# A nanobody against a helical surface of a Parachlamydiales monooxygenase

A glutamate stood out from one helix of the target, the antibiotic biosynthesis monooxygenase from Parachlamydiales, and the starting nanobody cupped it in the serines and threonine of its CDR2 loop. Nothing here was measured in a laboratory: the structures and the outcomes were all computed predictions.

Target sequence: MFAVIYRGYVKTGCEAYYLECWTTVASYFVEECGALGSTLHKTDEGMWIAYSKWPDKATRDALWSSGKGEANAKLPLHVQEAINGLKLCLEEEKLLPEICMEVLEEIAPRRF

Starting nanobody: EVQLVESGGGLVQAGGSLRLSCVASGITISGLYMAWYRQPPGNERDWVATISSSTTFYADSVKGRFTVSRDNAKNTLYLQMNSLEPEDTATYYCWDIDNEIWGQGTLVTVSS

Folding the sequences together gives this model.
């Protein structure tokens, strides 16, 4: 199982629009692309952090074209435009690389 | 020079409708990410809607009541506001997200 952290800072005033774009993209990835879930966070210091899980890295990577960060042209246009909306809302000077992780152990509450 | 000029604001009764315009000069808005924001009295600016090249995005508070559109021939952005509520009372601004250019705003007052 593969997990990834995306980190960045959202431009002042763009927060609600960023959240709408993120929800559009993350929902499509879970519903149509095999993503195993995604959670968006904001730290006390104002950093926005997304945590996303996938079956494997190749499944996630298939959604991006050559050159990381570019949406695959086979995604629906509204998803591609939401991805571009995320990029427009981020502070470019404060971009941080993704953190790729192998999931070693996961403990979750029982569901009945 | 790039200028965005909003118009069409005024006093309207609850349940009424109003159409705002934002005329752009010095830039062609076709294909740009253009947005409407509003600032209620004594509050911060809130995102209302964004139009990309082909996709529209809306804040939850206005979904189904407001429609953003663009007339490329007139280089003008529109916001059609229906079923207006007193909570929609605000100064409305158009915004070019990529160039970070704001208009001066147009006041909308919704009376009960």
């Amino acid at each position: 199982m593969f997990a990834v952290i995306y980190r960045g800072y959202v431009k002042t005033g763009c927060e609600a629009y960023y959240l709408e774009c993120w929800t559009t993209v993350a929902s499509y990835f879970v519903e149509e692309c095999g993503a195993l879930g995604s959670t968006l966070h904001k730290t006390d210091e104002g950093m926005w952090i997304a945590y996303s899980k996938w079956p494997d890295k190749a499944t996630r990577d298939a959604l991006w074209s050559s050159g990381k960060g570019e949406a695959n042209a086979k995604l629906p246009l509204h998803v591609q435009e939401a991805i571009n909306g995320l990029k427009l809302c981020l502070e470019e000077e404060k971009l941080l690389p993704e953190i790729c992780m192998e999931v070693l152990e996961e403990i979750a509450p029982r569901r009945f | 020079e790039v200028q965005l000029v909003e118009s069409g604001g005024g006093l309207v009764q609850a349940g009424g409708s109003l159409r705002l315009s934002c005329v752009a000069s010095g830039i062609t808005i076709s294909g740009l990410y253009m947005a409407w924001y509003r600032q209620p009295p004594g509050n911060e600016r809130d995102w209302v809607a964004t139009i990309s090249s082909s996709t529209t995005f809306y804040a939850d508070s206005v979904k189904g009541r407001f429609t953003v559109s663009r007339d490329n021939a007139k280089n003008t952005l529109y916001l059609q506001m229906n079923s207006l509520e007193p909570e929609d009372t605000a100064t409305y601004y158009c915004w070019d997200i990529d160039n970070e250019i704001w208009g001066q705003g147009t006041l909308v007052t919704v009376s009960s």

Numbering ran sequentially along each chain and followed no antibody scheme. The glutamate was target Glu81, hydrogen-bonded by binder Ser52, Ser53, Ser54 and Thr55. Nearby, binder Trp47, Thr50, Phe57 and Ile97 gathered around target Tyr17, while binder Tyr33 and Asp98 lay against target Leu88. Salt bridges joined binder Lys63 to target Glu20 and binder Glu100 to target Lys11. Each variant carried substitutions in the nanobody and was compared with the current lead, the best design up to that point.

## CDR1 and CDR2 along the Glu81 helix

The first variant combined p.Tyr33Trp with p.Tyr58Phe and was far less likely to bind, by the model. In CDR1, Tyr33 had hydrogen-bonded to target Asn84 and the Glu81 backbone while resting against Asn84 and Leu88, whereas Tyr58 only grazed target Glu20. The variant could not be placed reliably on the target. Tryptophan is bulkier and lacks the hydroxyl, which made position 33 the likelier cause, although the pair was not separated.

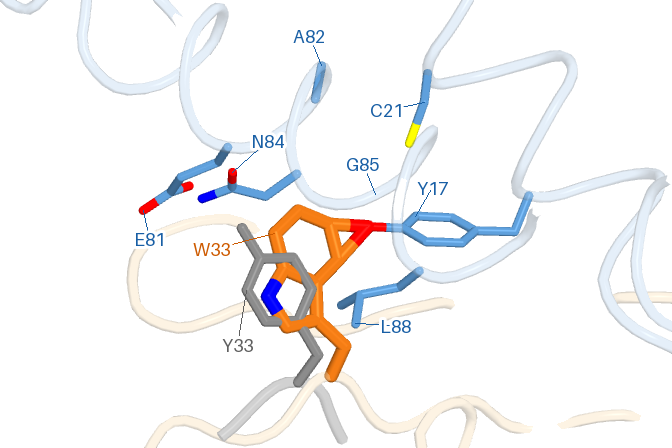
The p.Tyr33Trp substitution, with the old side chain in gray, the new one in orange, and target residues including Glu81, Asn84 and Leu88 in blue. Only one of the repeated predictions is pictured each time, with dashes for its possible hydrogen bonds; the discussion ignores those that don't recur across predictions.

On its own, p.Ser52Tyr was predicted to be strongly deleterious. Ser52 had sat against target Glu81 and hydrogen-bonded to it, and with tyrosine there no convincing complex emerged. Both residues carry a hydroxyl, but tyrosine holds it at the far end of a ring that probably had no room so close to the helix.

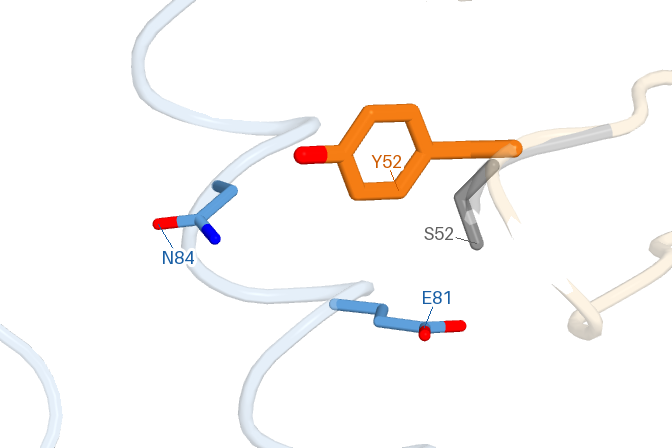
The p.Ser52Tyr substitution beside target Glu81 and Asn84.

With p.Tyr33Gln, p.Ser54Ala, p.Phe57Tyr and p.Tyr58Asp together, predicted binding was greatly reduced. The set removed the Tyr33 ring and the Ser54 hydroxyl that had bonded to target Glu81. It also added polarity where Phe57 had met target Tyr17, Glu20 and Ala82, and put an acid near Glu20. Without a dependable structure, the loss could not be traced to any one change.

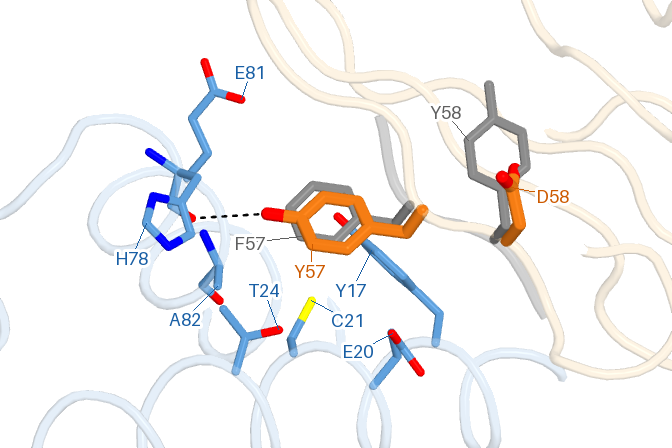
The p.Phe57Tyr and p.Tyr58Asp substitutions, with target residues including Tyr17, Glu20 and Ala82.

The single substitution p.Phe57Met left predicted binding essentially unchanged. Methionine kept the ring's contacts with target Tyr17, Glu20 and Ala82 and also reached Cys21, while binder Glu100 settled against target Lys11. A flexible hydrophobic chain could apparently stand in for the aromatic ring, but it offered no advantage, and Phe57 stayed.

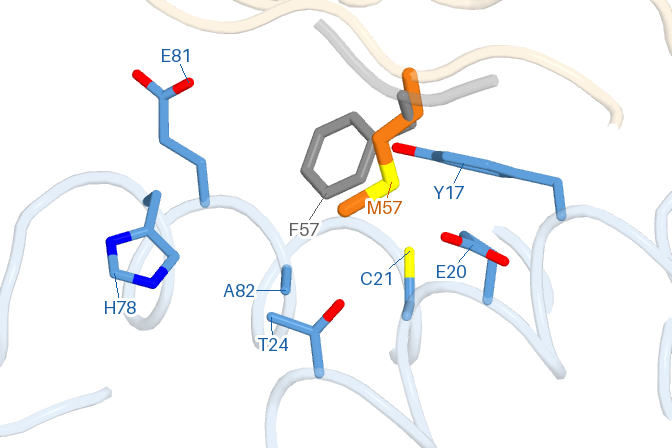
The p.Phe57Met substitution among target Tyr17, Glu20, Cys21 and Ala82.

Pairing p.Tyr33Leu with p.Ser53Ala was computed to be highly unfavorable. Neither new side chain could make the hydrogen bonds that Tyr33 had formed with target Asn84 and the Glu81 backbone, or that Ser53 had formed with Glu81. Losing these with nothing in return may have loosened the grip on the helix, but the modelled arrangement was too uncertain to show it.

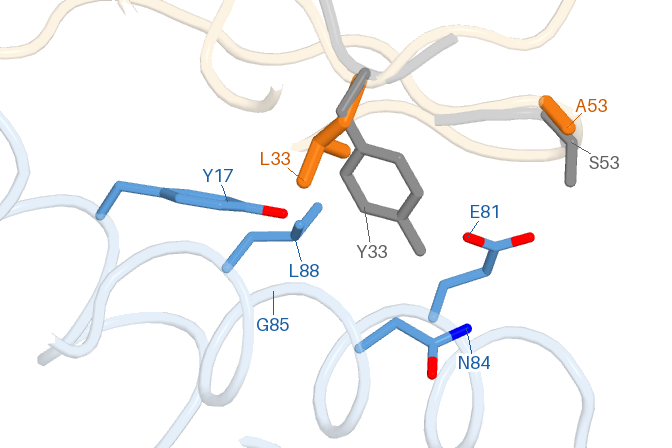
The p.Tyr33Leu and p.Ser53Ala substitutions facing target Glu81, Asn84 and Leu88.

## The CDR2 turn and its flanks

Predicted affinity was higher with p.Ser54His and p.Asp98Glu, and this variant became the current lead. His54 preserved the serine's backbone and side-chain hydrogen bonds to target Glu81 and added packing against Leu77 and Glu81, although binder Ser53 lost its bond to that glutamate. In CDR3, Glu98 leaned on target Leu88 as the aspartate had. An imidazole can donate a hydrogen bond while covering nonpolar surface, a plausible source of the gain, though neither substitution was tested alone.

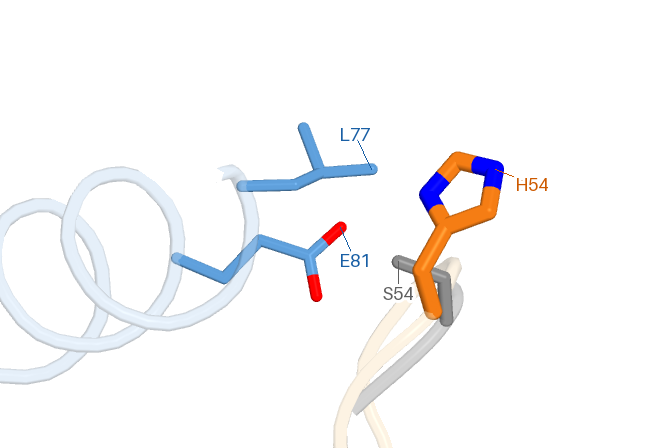
The p.Ser54His substitution next to target Leu77 and Glu81.

On that background, p.Tyr58Trp was predicted to be neutral and was not kept. Like tyrosine, tryptophan merely brushed target Glu20, so its larger ring seemed to lie mostly outside the interface.

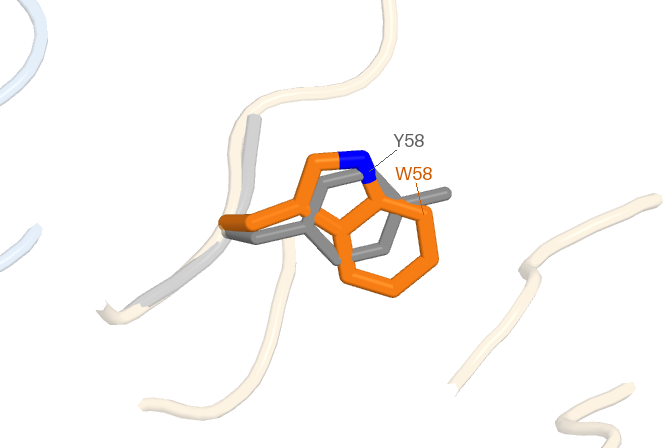
The p.Tyr58Trp substitution, with no target residue near enough to be drawn.

A variant carrying p.His54Arg and p.Tyr58Phe had much lower predicted affinity. Arg54 retained the contact with target Leu77 and the backbone hydrogen bond to Glu81, but lost the histidine's side-chain bond and packing there. Binder Ser53 bonded to Glu81 again, while Tyr33 lost its bond to target Asn84. Since Phe58 remained peripheral, a poor fit of the long arginine was the more natural, though unproven, explanation.

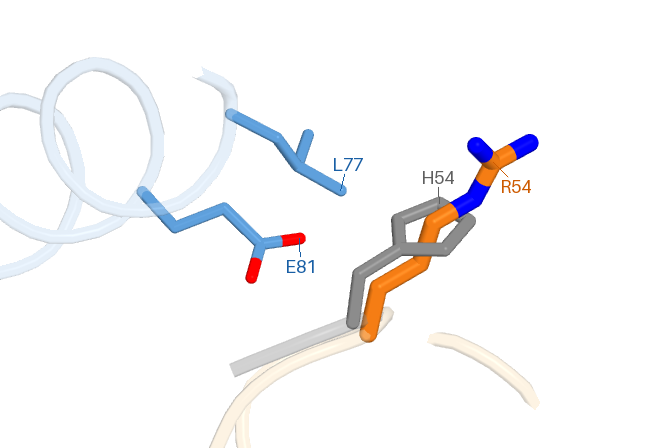
The p.His54Arg substitution alongside target Leu77 and Glu81.

The combination of p.Tyr33Trp, p.Ser52Thr, p.Phe57Trp and p.Ile97Phe sharply reduced predicted binding. Each enlarged a side chain already touching the target, at Glu81 for binder positions 33 and 52 and at Tyr17 for positions 57 and 97. Crowding was a reasonable guess, but there was no trustworthy complex in which to check it.

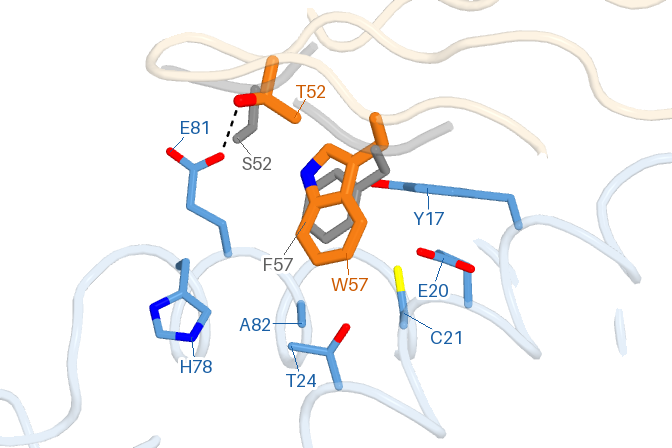
The p.Phe57Trp and p.Ser52Thr substitutions, with target residues including Tyr17, Glu20, Glu81 and Ala82.

With p.Ser53Glu alone, the nanobody was more likely to bind, by the model, and Glu53 was carried forward. Ser53 had been making only marginal contact with target Glu81, and its replacement brought a second negative charge close to that residue. This would ordinarily be repulsive, and the contacts did not explain the improvement.

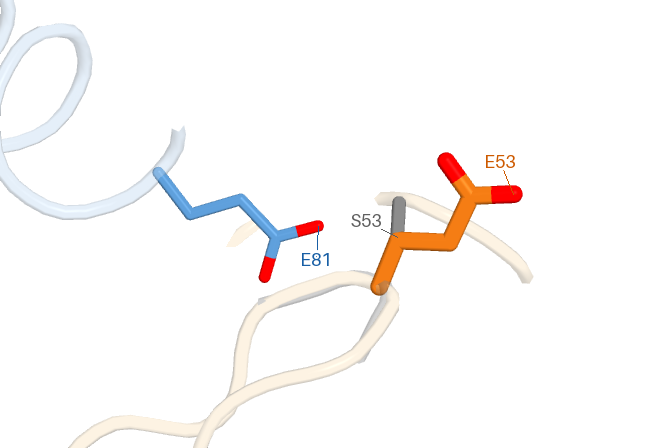
The p.Ser53Glu substitution near target Glu81.

## The three loops, from Lys11 to Leu88

Taken together, p.His54Arg, p.Thr55Ile, p.Trp95Met and p.Glu100Tyr were computed to be very unfavorable. Arg54 now formed a salt bridge with target Glu81, but Ile55 lacked the threonine's hydroxyl bond to it, despite gaining contact with Leu77. Met95 scarcely reached target Cys14, on which the tryptophan had rested. Tyr100 exchanged the salt bridge to target Lys11 for packing against Lys11 and Thr12 and a bond to the Thr12 backbone. Binder Phe57 also shifted from target Glu20 and Cys21 toward Glu81. The new contacts apparently did not repay the losses.

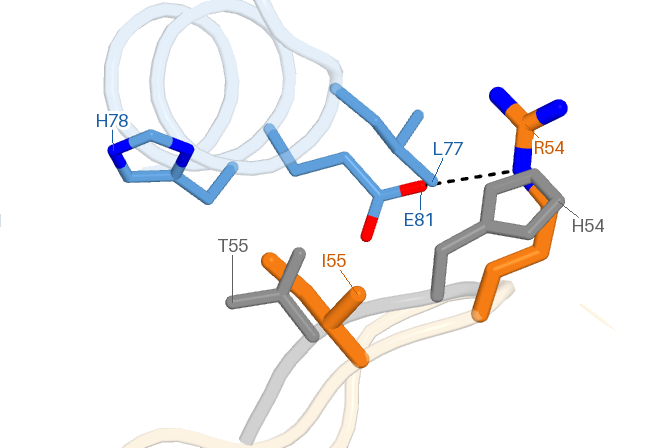
The p.Thr55Ile and p.His54Arg substitutions by target Leu77, His78 and Glu81.

Another variant joined p.Tyr33Trp, p.Ser52Asn, p.Thr55Leu and p.Tyr58Arg, and its predicted affinity was far lower. The hydroxyls of Tyr33, Ser52 and Thr55, all directed at target Glu81 or its backbone, disappeared at once in favor of larger groups. That may have dismantled the polar cradle around the glutamate, although no binding mode was predicted with confidence.

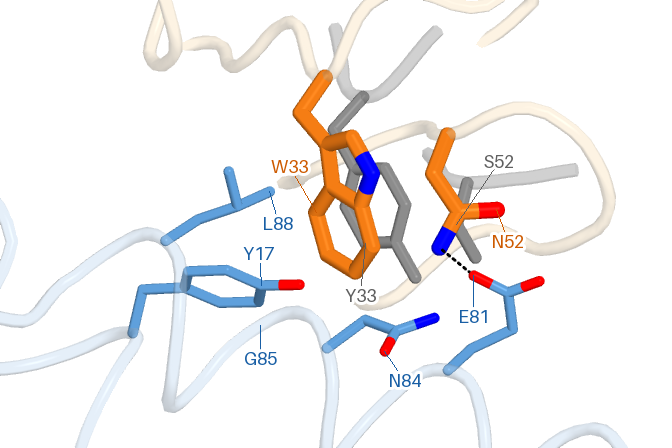
The p.Tyr33Trp and p.Ser52Asn substitutions opposite target Glu81, Asn84 and Leu88.

The set p.Tyr33Val, p.Ser52Asp, p.Trp95Ser and p.Ile97Leu was predicted to be beneficial, and all four entered the current lead. Val33 kept only the tyrosine's contact with target Leu88. Asp52 gave up the serine's hydrogen bond to target Glu81 and stayed against it despite their like charges, but gained a bond to Asn84. Ser95 had no consistent partner, so the packing on target Cys14 was gone, and binder Tyr37 no longer packed against target Gly13. Leu97 met target Tyr17 as isoleucine had.

Asp52 may have taken over the job of holding Asn84, making the tyrosine dispensable. That would fit the poor showing of the earlier Leu33 and Gln33 variants, which still had Ser52, but no variant isolated any of the four changes.

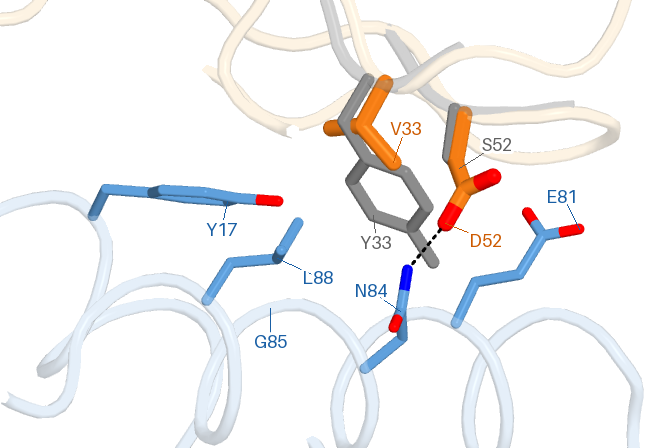
The p.Tyr33Val and p.Ser52Asp substitutions, with target residues including Glu81, Asn84 and Leu88.

## The patch around Tyr17, Glu20 and Ala82

Introducing p.Val33Trp and p.Phe57Ile made binding much less likely, by the model. In the current lead, Val33 touched target Leu88 and Phe57 spanned Tyr17, Glu20, Cys21 and Ala82, whereas the variant found no well-defined position. Every variant containing Trp33 had ended this way, suggesting that an indole was too large there. It always came with other changes, however, and the branched Ile57 could also have contributed.

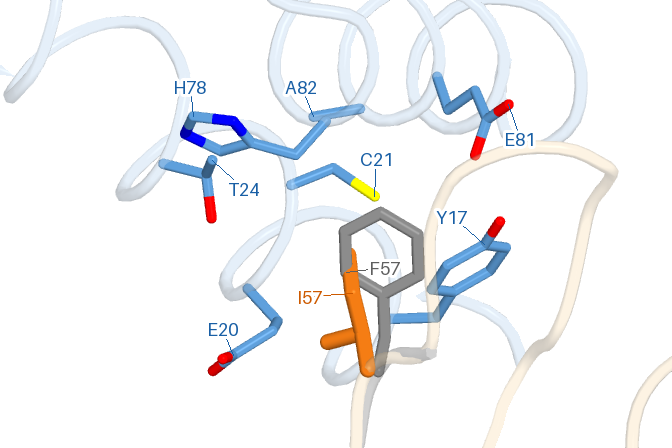
The p.Phe57Ile substitution, laid onto the earlier design's pose, near target Tyr17, Glu20, Cys21 and Ala82.

When p.Tyr58Trp was tried on the current lead, predicted binding stayed about the same. Position 58 still only skimmed target Glu20, and neighboring Phe57 picked up a contact with target Glu81 to no evident benefit. Tyr58 was retained.

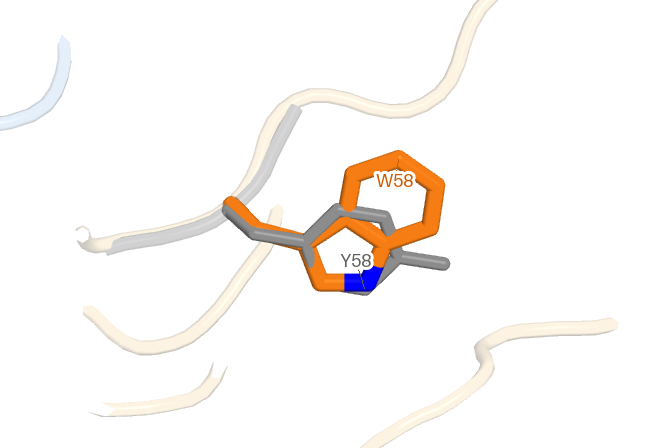
The p.Tyr58Trp substitution, with no target residue within drawing distance.

Combining p.Thr50Ser with p.Phe57Tyr lowered predicted affinity. Ser50 still touched target Tyr17, as binder Val33 now did too. Tyr57 kept target Tyr17, Cys21 and Ala82 and hydrogen-bonded to the Ala82 backbone, but lost Glu20. Burying a hydroxyl may have cost more than the bond returned, or the missing threonine methyl may have loosened the packing around Tyr17.

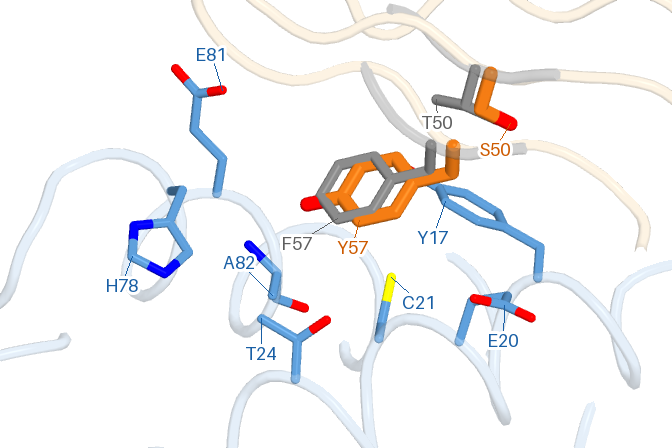
The p.Phe57Tyr and p.Thr50Ser substitutions among target Tyr17, Glu20, Cys21 and Ala82.

By itself, p.Phe57Arg was predicted to be deleterious. Arginine made a salt bridge with target Glu20 and a hydrogen bond to Thr24, but abandoned Tyr17, Cys21 and Ala82. Binder Asp52 and Tyr37 also lost their hydrogen bonds to target Asn84 and Gly13, respectively. Set beside the neutral methionine, this suggested that covering the nonpolar patch mattered more than pairing with the charge at its rim.

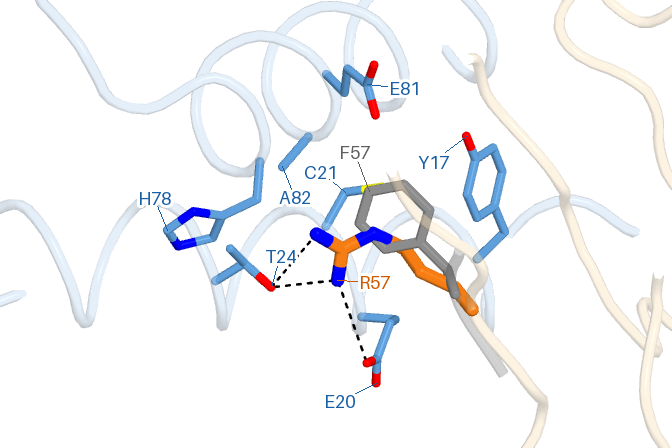
The p.Phe57Arg substitution, with target residues including Tyr17, Glu20 and Thr24.

## The contacts at Leu77 and Leu88

For p.His54Met with p.Glu98Phe, predicted binding was greatly reduced. His54 had lain against target Leu77 while bonding to Glu81, and Glu98 had rested on Leu88. Hydrophobic replacements might seem suited to those leucines, but methionine cannot reproduce the histidine's side-chain hydrogen bond. The complex was too poorly defined to say which substitution was responsible.

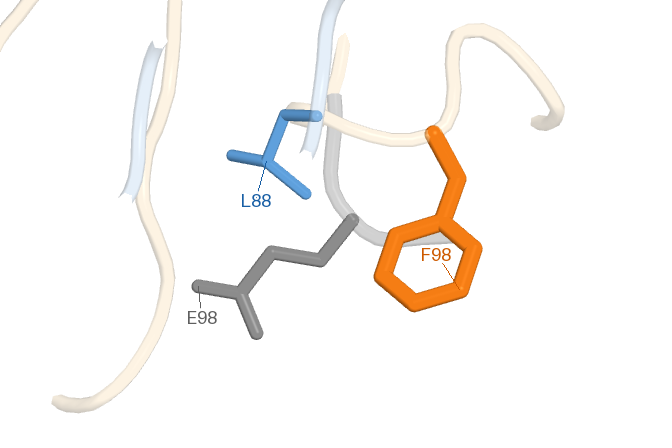
The p.Glu98Phe substitution, laid onto the earlier design's pose, beside target Leu88.

## The whole interface

The best design overall carried p.Tyr33Val, p.Ser52Asp, p.Ser53Glu, p.Ser54His, p.Trp95Ser, p.Ile97Leu and p.Asp98Glu. By the model, it was far more likely to bind than the starting nanobody, and its interface was predicted with confidence.

Final nanobody: EVQLVESGGGLVQAGGSLRLSCVASGITISGLVMAWYRQPPGNERDWVATIDEHTTFYADSVKGRFTVSRDNAKNTLYLQMNSLEPEDTATYYCSDLENEIWGQGTLVTVSS

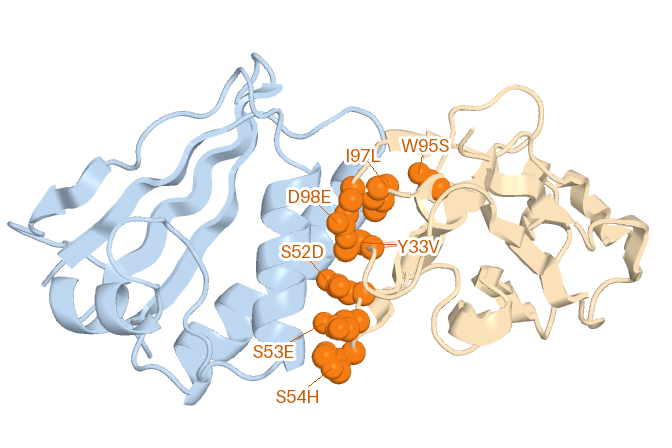
The whole final complex, with the target in pale blue, the binder in pale orange, and side chains that differ from the start as orange spheres.

The predictions favored a CDR2 turn fitted closely around target Glu81, with compact hydrogen-bond donors at binder positions 54 and 55. Histidine and threonine served there while also covering target Leu77 and His78. Valine at 33 against target Leu88 and aspartate at 52 bonded to Asn84 were favored as part of a set with Ser95 and Leu97. Glutamate at 53 was favored on its own, for reasons the contacts left open.

Around target Tyr17, the predictions favored a hydrophobic side chain at binder position 57, either phenylalanine or methionine, alongside Trp47, Thr50 and Leu97. The best design also kept binder Tyr37 bonded to target Gly13, Glu98 on Leu88, and the salt bridges from Lys63 to Glu20 and from Glu100 to Lys11, though none was tested separately. Enlarging position 58 gained nothing.

The clearest things to avoid, by these predictions, were a large ring at binder position 52 and arginine at 57. Tryptophan at 33, arginine at 54 and purely hydrophobic residues at 54 or 55 also fared poorly, always in combination with other changes. Charge alone was a poor guide on this surface, where the predictions favored close fit and preserved hydrogen bonds over new salt bridges.